Interviewer: The target is a bacterial tetratricopeptide repeat protein, or possibly one domain of it: MRNAADILERAEVLEEKGNYAEAERLYKKALALKSKDVASNSSELVPYIYNLAMAQYVVDHLDDALLSFNRLLSILSTDEEHISGEIKEIRGLIADIKKEMEEGNAADLPMAAGA

The starting nanobody, numbered sequentially along its chain, is: QVQLVESGGGLVQAGGSLRLSCVVSGSLAHVITAGWYRQAPGKQRELVAAIGIRDTTEYVDSVKGRFTISKDNAKKTVYLQMNSLKPEDTADYFCNLRSFSVGRVDVWGQGTQVTVSS

In silico complex, binder last:
């Protein structure tokens, strides 16, 4: 029987091989399995949410990636230990994704003027 | 499992250059930050340079303009280009990765020695 950590590792291998769509699918499965074992705001979910968010970003699922990164921030923000450098990087990624969504929508539906 | 192997250290005369490499045995794409630290005998390990997943860089003041950190995701390698080396740069240099891996926050290499002679 595979556990969540094993599935996470398999998804990482697929990602290294360039199979990002399948990697995203496995990251979703790994997160779902881990979520059954811990509270919804558990810091144990961090690697699962982060890996999923990054995979979603790579495959251009920008709405999903934003949701995942915002969930990640909410967990990191309740951590008693300060992880400010990592939070800053995640906030930067969220800002980058939002900018890409504005520019991408503009390319598809000319929304560059501040959608 | 992420493992780091540093290389590129050695003996060099003042004013010379070295390029340190840190080869990663895991995925570099999941790393939040990578860094180079150094430790001279009898001193605490200090940050030299860091690079974030967004390619943002930071440097200790003493190496600004002389050292450049970079990464190559295809080669799974983090670099430190060290130019205009000074005797005070003599130290063991260590690669560090921070990731959201299960059960791990930091990964360290075993280090590579840089000796700068006058």

Designer: All the structures and binding outcomes we discuss are computed, not measured.

Interviewer: The first variant combines p.His30Met in the nanobody's CDR1 with p.Phe100Pro in CDR3. How does it fare?

Designer: It is a poorer predicted binder, so the starting design remains the baseline. There, His30 hydrogen-bonds to the target's Asn51, and Phe100 rests against the target's Val46, Tyr50, Leu76 and Glu86. The variant cannot be placed reliably on the target. Methionine lacks histidine's polar ring, and proline is small and stiffens the backbone, so either could be responsible.

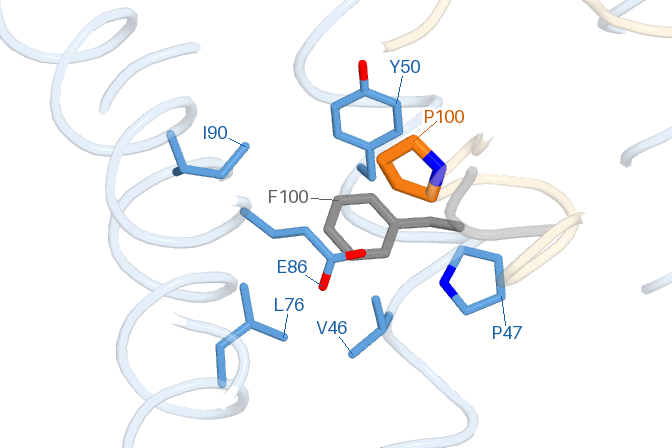
p.Phe100Pro overlaid on the baseline pose near Val46, Tyr50 and Leu76, with the old side chain gray, the new one orange and target residues blue. Each close-up shows one of several predicted models, with close polar atoms joined by dashes; the text goes by what most predictions agree on, which may be fewer bonds.

Interviewer: What about p.Ile53Glu in CDR2, together with p.Phe100Gly?

Designer: That pair is expected to be a weaker binder, again with an uncertain pose. Ile53 touches the target's Met54, and its backbone hydrogen-bonds to the target's Glu89. Glutamate would bring a negative charge near that acid, while glycine removes the aromatic side chain at 100 altogether. I can't separate the two effects.

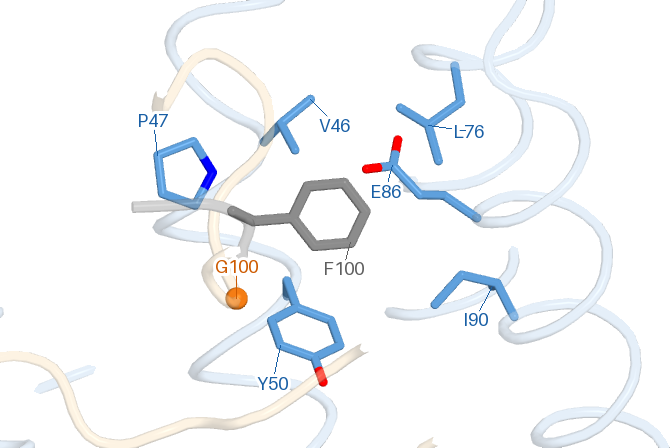
p.Phe100Gly overlaid on the baseline pose, with the target's Val46, Tyr50, Leu76 and Ile90.

Interviewer: And p.Ser27Asn in CDR1 with p.Arg54Tyr in CDR2?

Designer: Together they are predicted to destabilize the complex, and no dependable binding mode emerges. Ser27 only grazes the target's Glu16. Arg54 does much more: it lies along the target's Glu89, Gly92 and Leu93, hydrogen-bonds to Glu89 and the Gly92 backbone, and forms a salt bridge with Asp96.

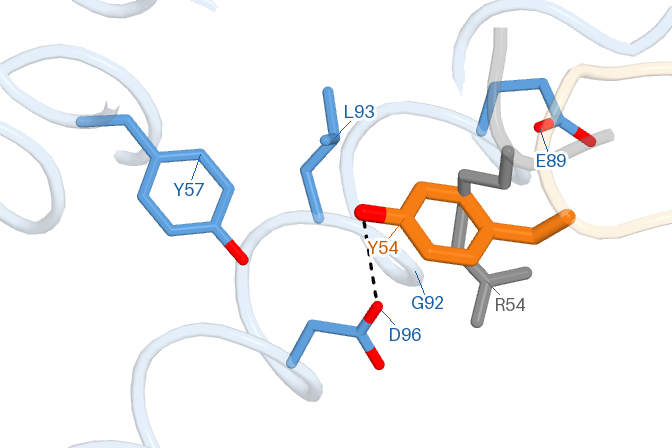
p.Arg54Tyr beside the target's Glu89, Gly92, Leu93 and Asp96.

Interviewer: What does p.Arg54Tyr do alone?

Designer: It is also inferior by the score, so this mutation suffices to hurt the prediction and leave the pose unresolved. Arginine offers a flexible stalk for packing and a positive tip for the target's Asp96. A rigid, neutral ring probably cannot fill both roles.

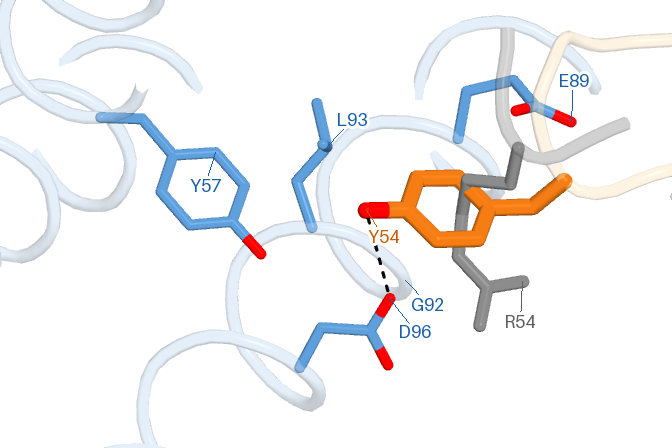
The single mutation p.Arg54Tyr, with the target's Tyr57, Gly92, Leu93 and Asp96.

Interviewer: How does p.Ser101Glu in CDR3 compare?

Designer: Predicted binding is essentially unchanged. Serine and glutamate both just brush the target's Pro47. The nanobody's Arg98 picks up a hydrogen bond to the backbone of the target's His82, without evident benefit, and the baseline stays.

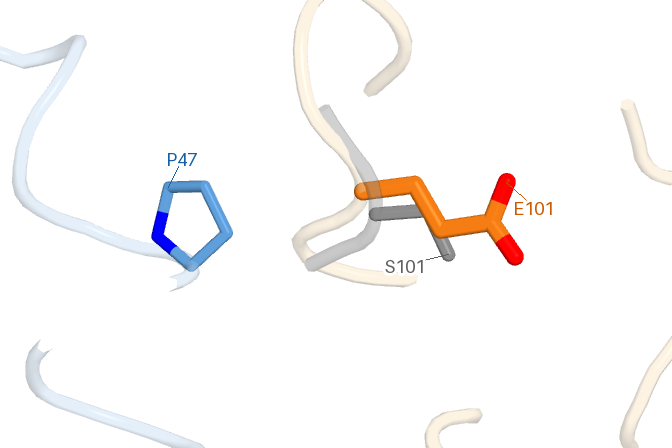
p.Ser101Glu next to the target's Pro47.

Interviewer: Further along that loop, what about p.Gly103Ser?

Designer: It is about level by the score and isn't kept. Neither residue makes lasting contact with the target, and the loop seems to accommodate a small side chain here.

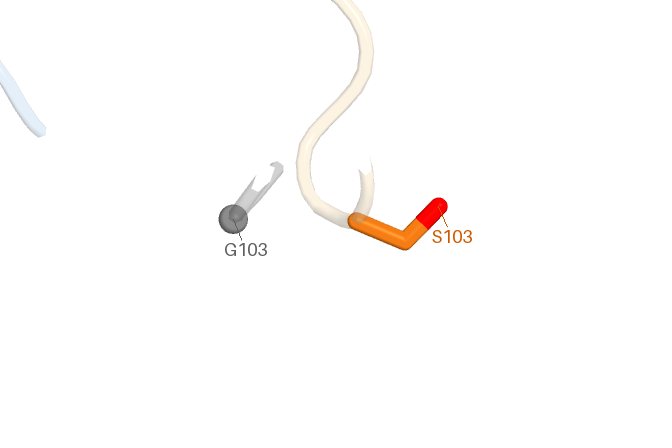
p.Gly103Ser, with no target residue close enough to draw.

Interviewer: What happens with p.Ile53Val?

Designer: This variant is a better predicted binder and becomes the baseline. Valine keeps the backbone hydrogen bond to the target's Glu89, while its packing moves from Met54 to Leu93. It is still branched and hydrophobic but one carbon smaller, which may let it sit more comfortably between those target side chains.

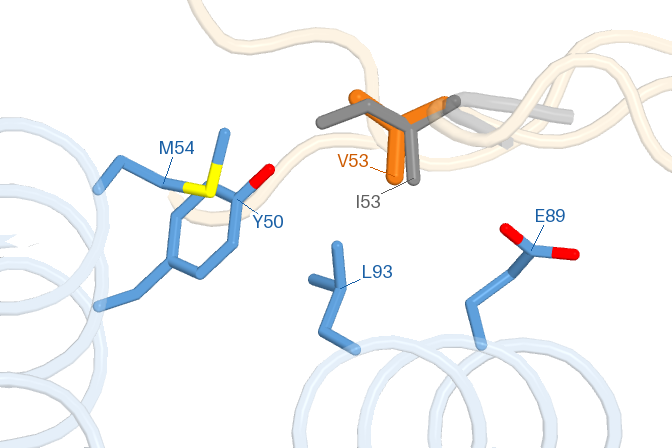
p.Ile53Val among the target's Tyr50, Met54, Glu89 and Leu93.

Interviewer: On that baseline, what do p.His30Gln and p.Ser101Asn do together?

Designer: The variant is expected to be a much weaker binder, with no trustworthy pose. His30 had both packed against and hydrogen-bonded to the target's Asn51, whereas Ser101 hardly reached Pro47. Since position 101 tolerated glutamate, I suspect the loss of histidine, whose ring shape glutamine cannot copy. The pairing leaves that unproven.

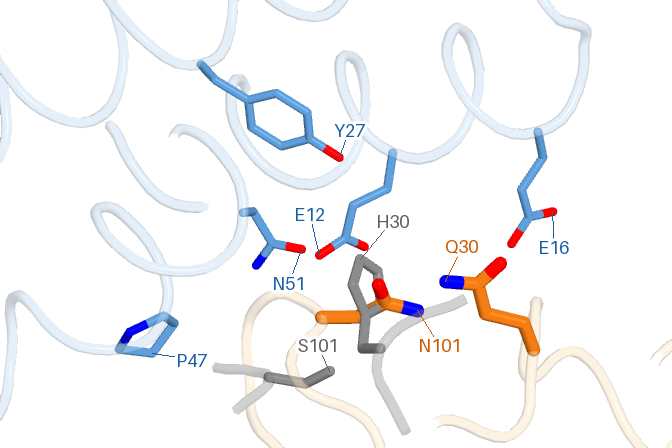
p.His30Gln and p.Ser101Asn overlaid on the baseline pose, with the target's Tyr27, Pro47 and Asn51.

Interviewer: And p.Val102Ala in CDR3?

Designer: It makes no appreciable difference to predicted binding, so valine stays. Val102 packs against the target's Leu8 and Pro47, while alanine only skims Pro47. Elsewhere, the nanobody's Phe100 gains contact with Pro47 and its Arg98 stops packing against the target's Glu86. These changes may offset one another, or this patch may contribute little.

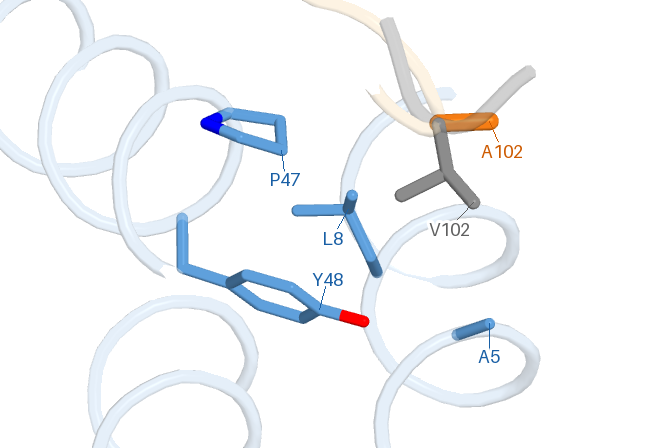
p.Val102Ala near the target's Ala5, Leu8, Pro47 and Tyr48.

Interviewer: How about p.Thr56Asn in CDR2 with p.Arg104Glu in CDR3?

Designer: The pair is predicted to stabilize the complex greatly, and both mutations enter the baseline. Their contacts don't explain the gain. Asn56 hydrogen-bonds to the target's Glu89, as threonine did, and position 104 has no persistent target contact with either charge. The amide might bond with better geometry, or the charge reversal might influence CDR3, but neither mutation can be credited alone.

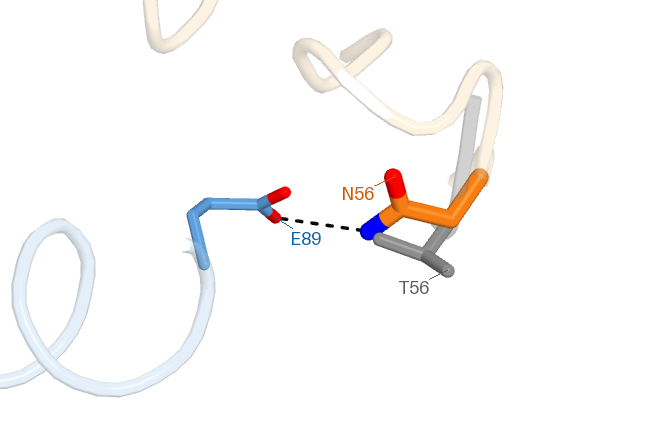
p.Thr56Asn beside the target's Glu89.

Interviewer: What comes of p.Ser99Thr in CDR3?

Designer: That is a far poorer predicted binder. Ser99 has no stable target contact, and threonine scarcely meets the target's Glu86. The larger changes are in CDR1. In this baseline, His30 hydrogen-bonds to the target's Glu15, packs against Tyr27 and bonds through its backbone to Tyr50. It loses all three and engages the target's Glu12, while the nanobody's Val31 takes over the bond to Tyr50. The extra methyl may disturb how the loops fit together.

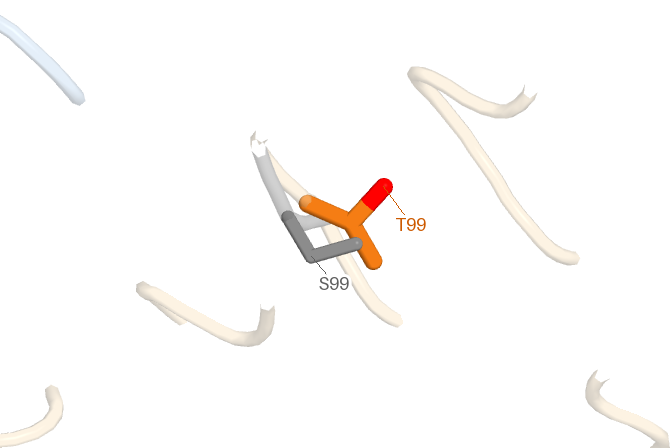
p.Ser99Thr, with no target residue near enough to show.

Interviewer: What about p.Val53Tyr and p.Asn56Lys together?

Designer: They are far inferior by the score. Tyr53 keeps the target's Met54 but trades Leu93 for Tyr57 and Val58, and Lys56 loses the hydrogen bond to Glu89 despite its complementary charge. The nanobody shifts, with Arg54 leaving the target's Gly92 and gaining a salt bridge to the target's Glu100. The bulky ring may be displacing CDR2, though lysine could share the blame.

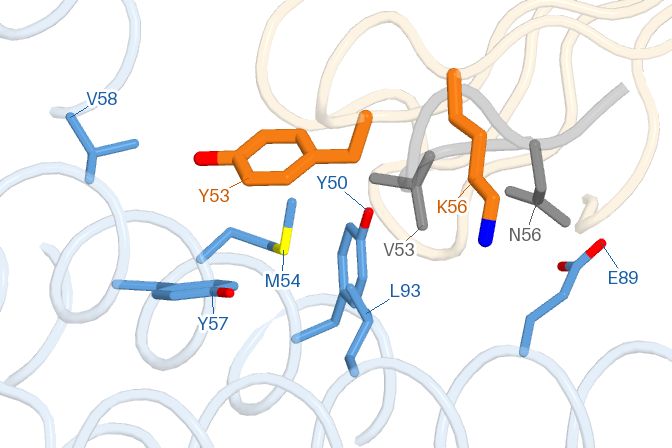
p.Val53Tyr and p.Asn56Lys with the target's Met54, Tyr57, Val58, Glu89 and Leu93.

Interviewer: How does p.Arg54Tyr behave on the current baseline?

Designer: Here it is expected to be a much weaker binder. Arginine still packs against the target's Gly92 and Leu93, bonds to the Gly92 backbone and pairs with Asp96. With tyrosine, the pose is once more uncertain. The accumulated mutations apparently don't relieve the need for arginine.

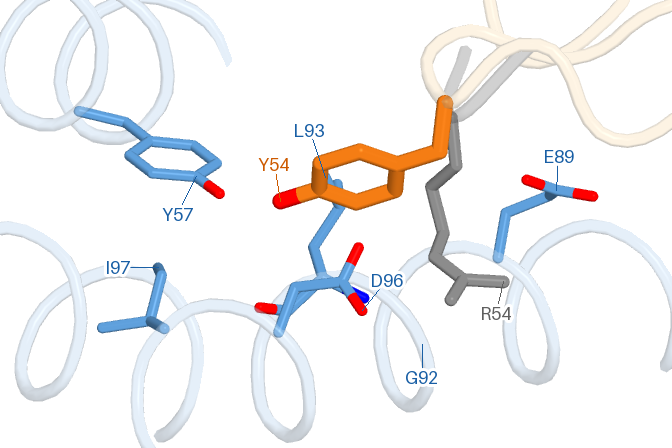
p.Arg54Tyr overlaid on the baseline pose, near the target's Gly92, Leu93, Asp96 and Ile97.

Interviewer: And p.Phe100Met?

Designer: It is predicted to destabilize the complex severely. Methionine retains the target's Val46, Tyr50, Leu76 and Glu86 and adds Leu72, but gives up His82 and Ile90. The pose moves, and the nanobody's His30 loses the target's Glu15, Tyr27 and Met54. Being hydrophobic seems insufficient here: phenylalanine's broad, rigid ring probably sets the orientation of the whole nanobody.

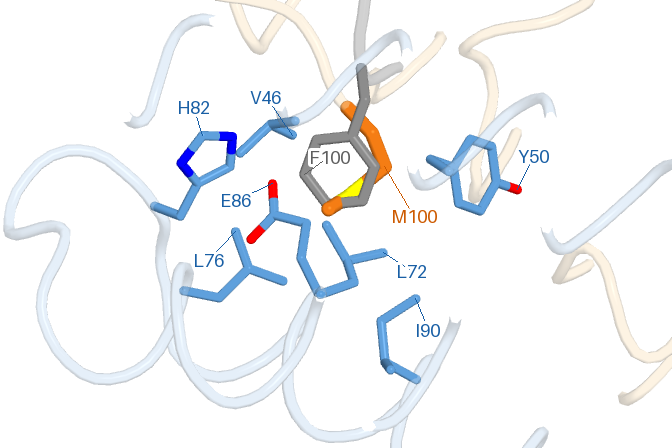
p.Phe100Met among the target's Val46, Tyr50, Leu72, Leu76 and Ile90.

Interviewer: What is the outcome for p.Val53Lys?

Designer: By the score, it is markedly inferior. Valine now packs against both Met54 and Leu93 on the target. Lysine touches neither, making only a backbone hydrogen bond to Glu89, and the nanobody's His30 loses its hold on the target's Glu15, Tyr27 and Tyr50. A long, charged side chain seems ill suited to this hydrophobic spot, even with an acid nearby.

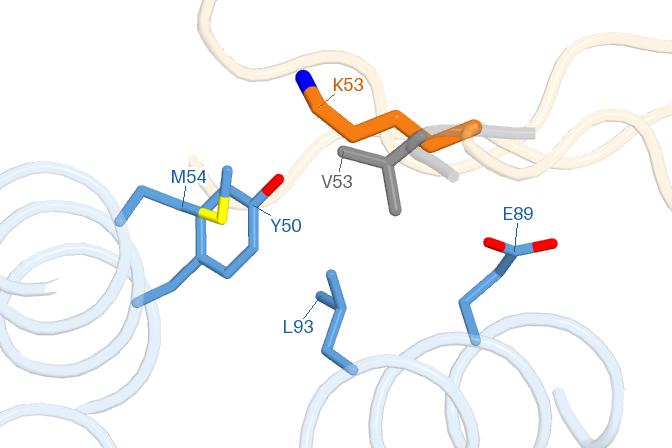
p.Val53Lys with the target's Tyr50, Met54, Glu89 and Leu93.

Interviewer: What about p.Asn56Gly?

Designer: The variant is a poorer predicted binder. Without a side chain, position 56 loses its hydrogen bond to the target's Glu89 and makes no other regular contact. That suggests the bond is useful, although glycine may also loosen the loop.

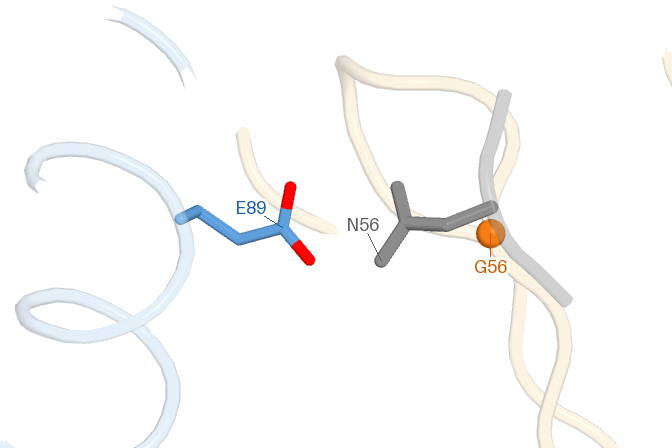
p.Asn56Gly near the target's Glu89.

Interviewer: In CDR1, how does p.Thr33Ile fare?

Designer: It is expected to be a stronger binder, and it is carried into the baseline. Threonine is only just within reach of the target's Glu89, whereas isoleucine packs against both Gly85 and Glu89. Glycine leaves an open patch on a helix, and the larger hydrophobic side chain plausibly covers that patch along with the nonpolar part of the glutamate.

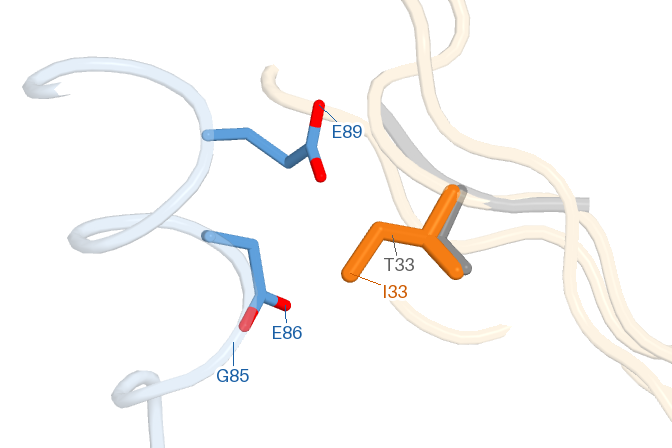
p.Thr33Ile beside the target's Gly85, Glu86 and Glu89.

Interviewer: What do p.Arg54Ser and p.Phe100His do in combination?

Designer: Together they give a much poorer predicted binder. Ser54 hydrogen-bonds to the target's Glu89 and still touches Gly92, but loses Leu93 and the Asp96 salt bridge. His100 keeps the target's Val46 and Tyr50 and reaches Pro47 and Asn51, yet abandons Leu76, Glu86 and Ile90. The nanobody repositions, breaking the salt bridge from its framework Lys76 to the target's Glu16. Either the shorter side chain or the more polar ring could be responsible.

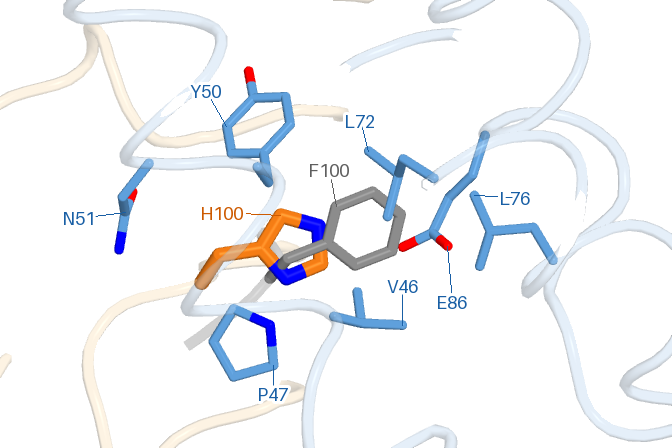
p.Phe100His with the target's Val46, Pro47, Tyr50, Asn51 and Leu76.

Interviewer: And p.Asp55Gly in CDR2?

Designer: Predicted binding stays about the same, so the mutation isn't retained. Neither residue engages the target consistently. The nanobody's Ile32 gains packing with the target's Ile90, and Val53 gains a backbone bond to Glu89, while His30 packs less against Glu15. These adjustments seem to have little net effect.

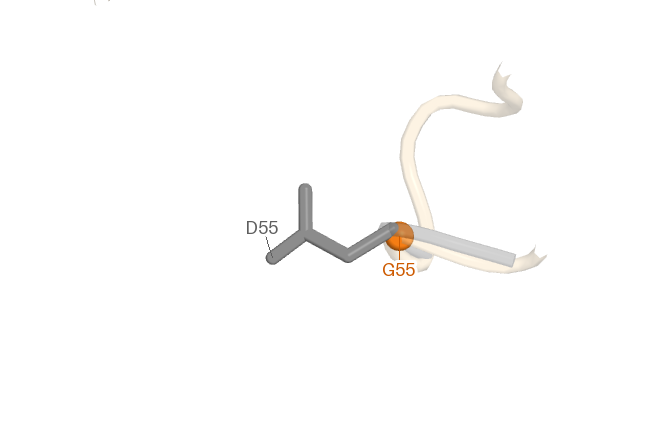
p.Asp55Gly, with no target residue within drawing range.

Interviewer: Which design is best overall?

Designer: The one carrying p.Thr33Ile, p.Ile53Val, p.Thr56Asn and p.Arg104Glu. It is expected to be a far stronger binder than the start, and its interface is modelled with confidence. Its sequence is: QVQLVESGGGLVQAGGSLRLSCVVSGSLAHVIIAGWYRQAPGKQRELVAAIGVRDNTEYVDSVKGRFTISKDNAKKTVYLQMNSLKPEDTADYFCNLRSFSVGEVDVWGQGTQVTVSS

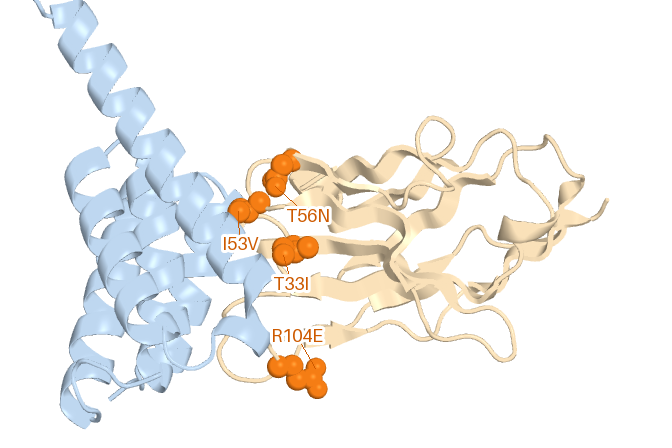
The final complex, with the target pale blue, the nanobody pale orange and the side chains that differ from the start as orange spheres.

Interviewer: What does this target want from a binder?

Designer: The predictions favor three apparent anchors on its helices. Phe100 lays a large, nonpolar ring against the target's Val46, Tyr50, Leu76, Glu86 and Ile90. Arg54 stretches across the target's Gly92 and Leu93 to deliver a positive charge to Asp96. His30 hydrogen-bonds to the target's Glu15, Asn51 and Tyr50 and packs against Tyr27 and Met54, although it was never mutated alone.

Around those, they favor a compact hydrophobic residue at nanobody position 53 for the target's Met54 and Leu93, isoleucine at 33 over Gly85, and a short hydrogen-bond donor at 56 for Glu89. Asn56 is best kept with Glu104, since their benefit appeared jointly. The nanobody's Ile32 adds packing, and its Lys76 and Arg98 form salt bridges to the target's Glu16 and Glu86, but these were not varied.

Nanobody positions 55, 101, 102 and 103 each tolerated a substitution. The predictions argue against replacing the anchors, putting bulk or charge at 53, removing the side chain at 56, or adding even a methyl at 99. The site is rich in acids, yet neither variant with a new lysine improved, so a positive charge seems useful only where the side chain also fits.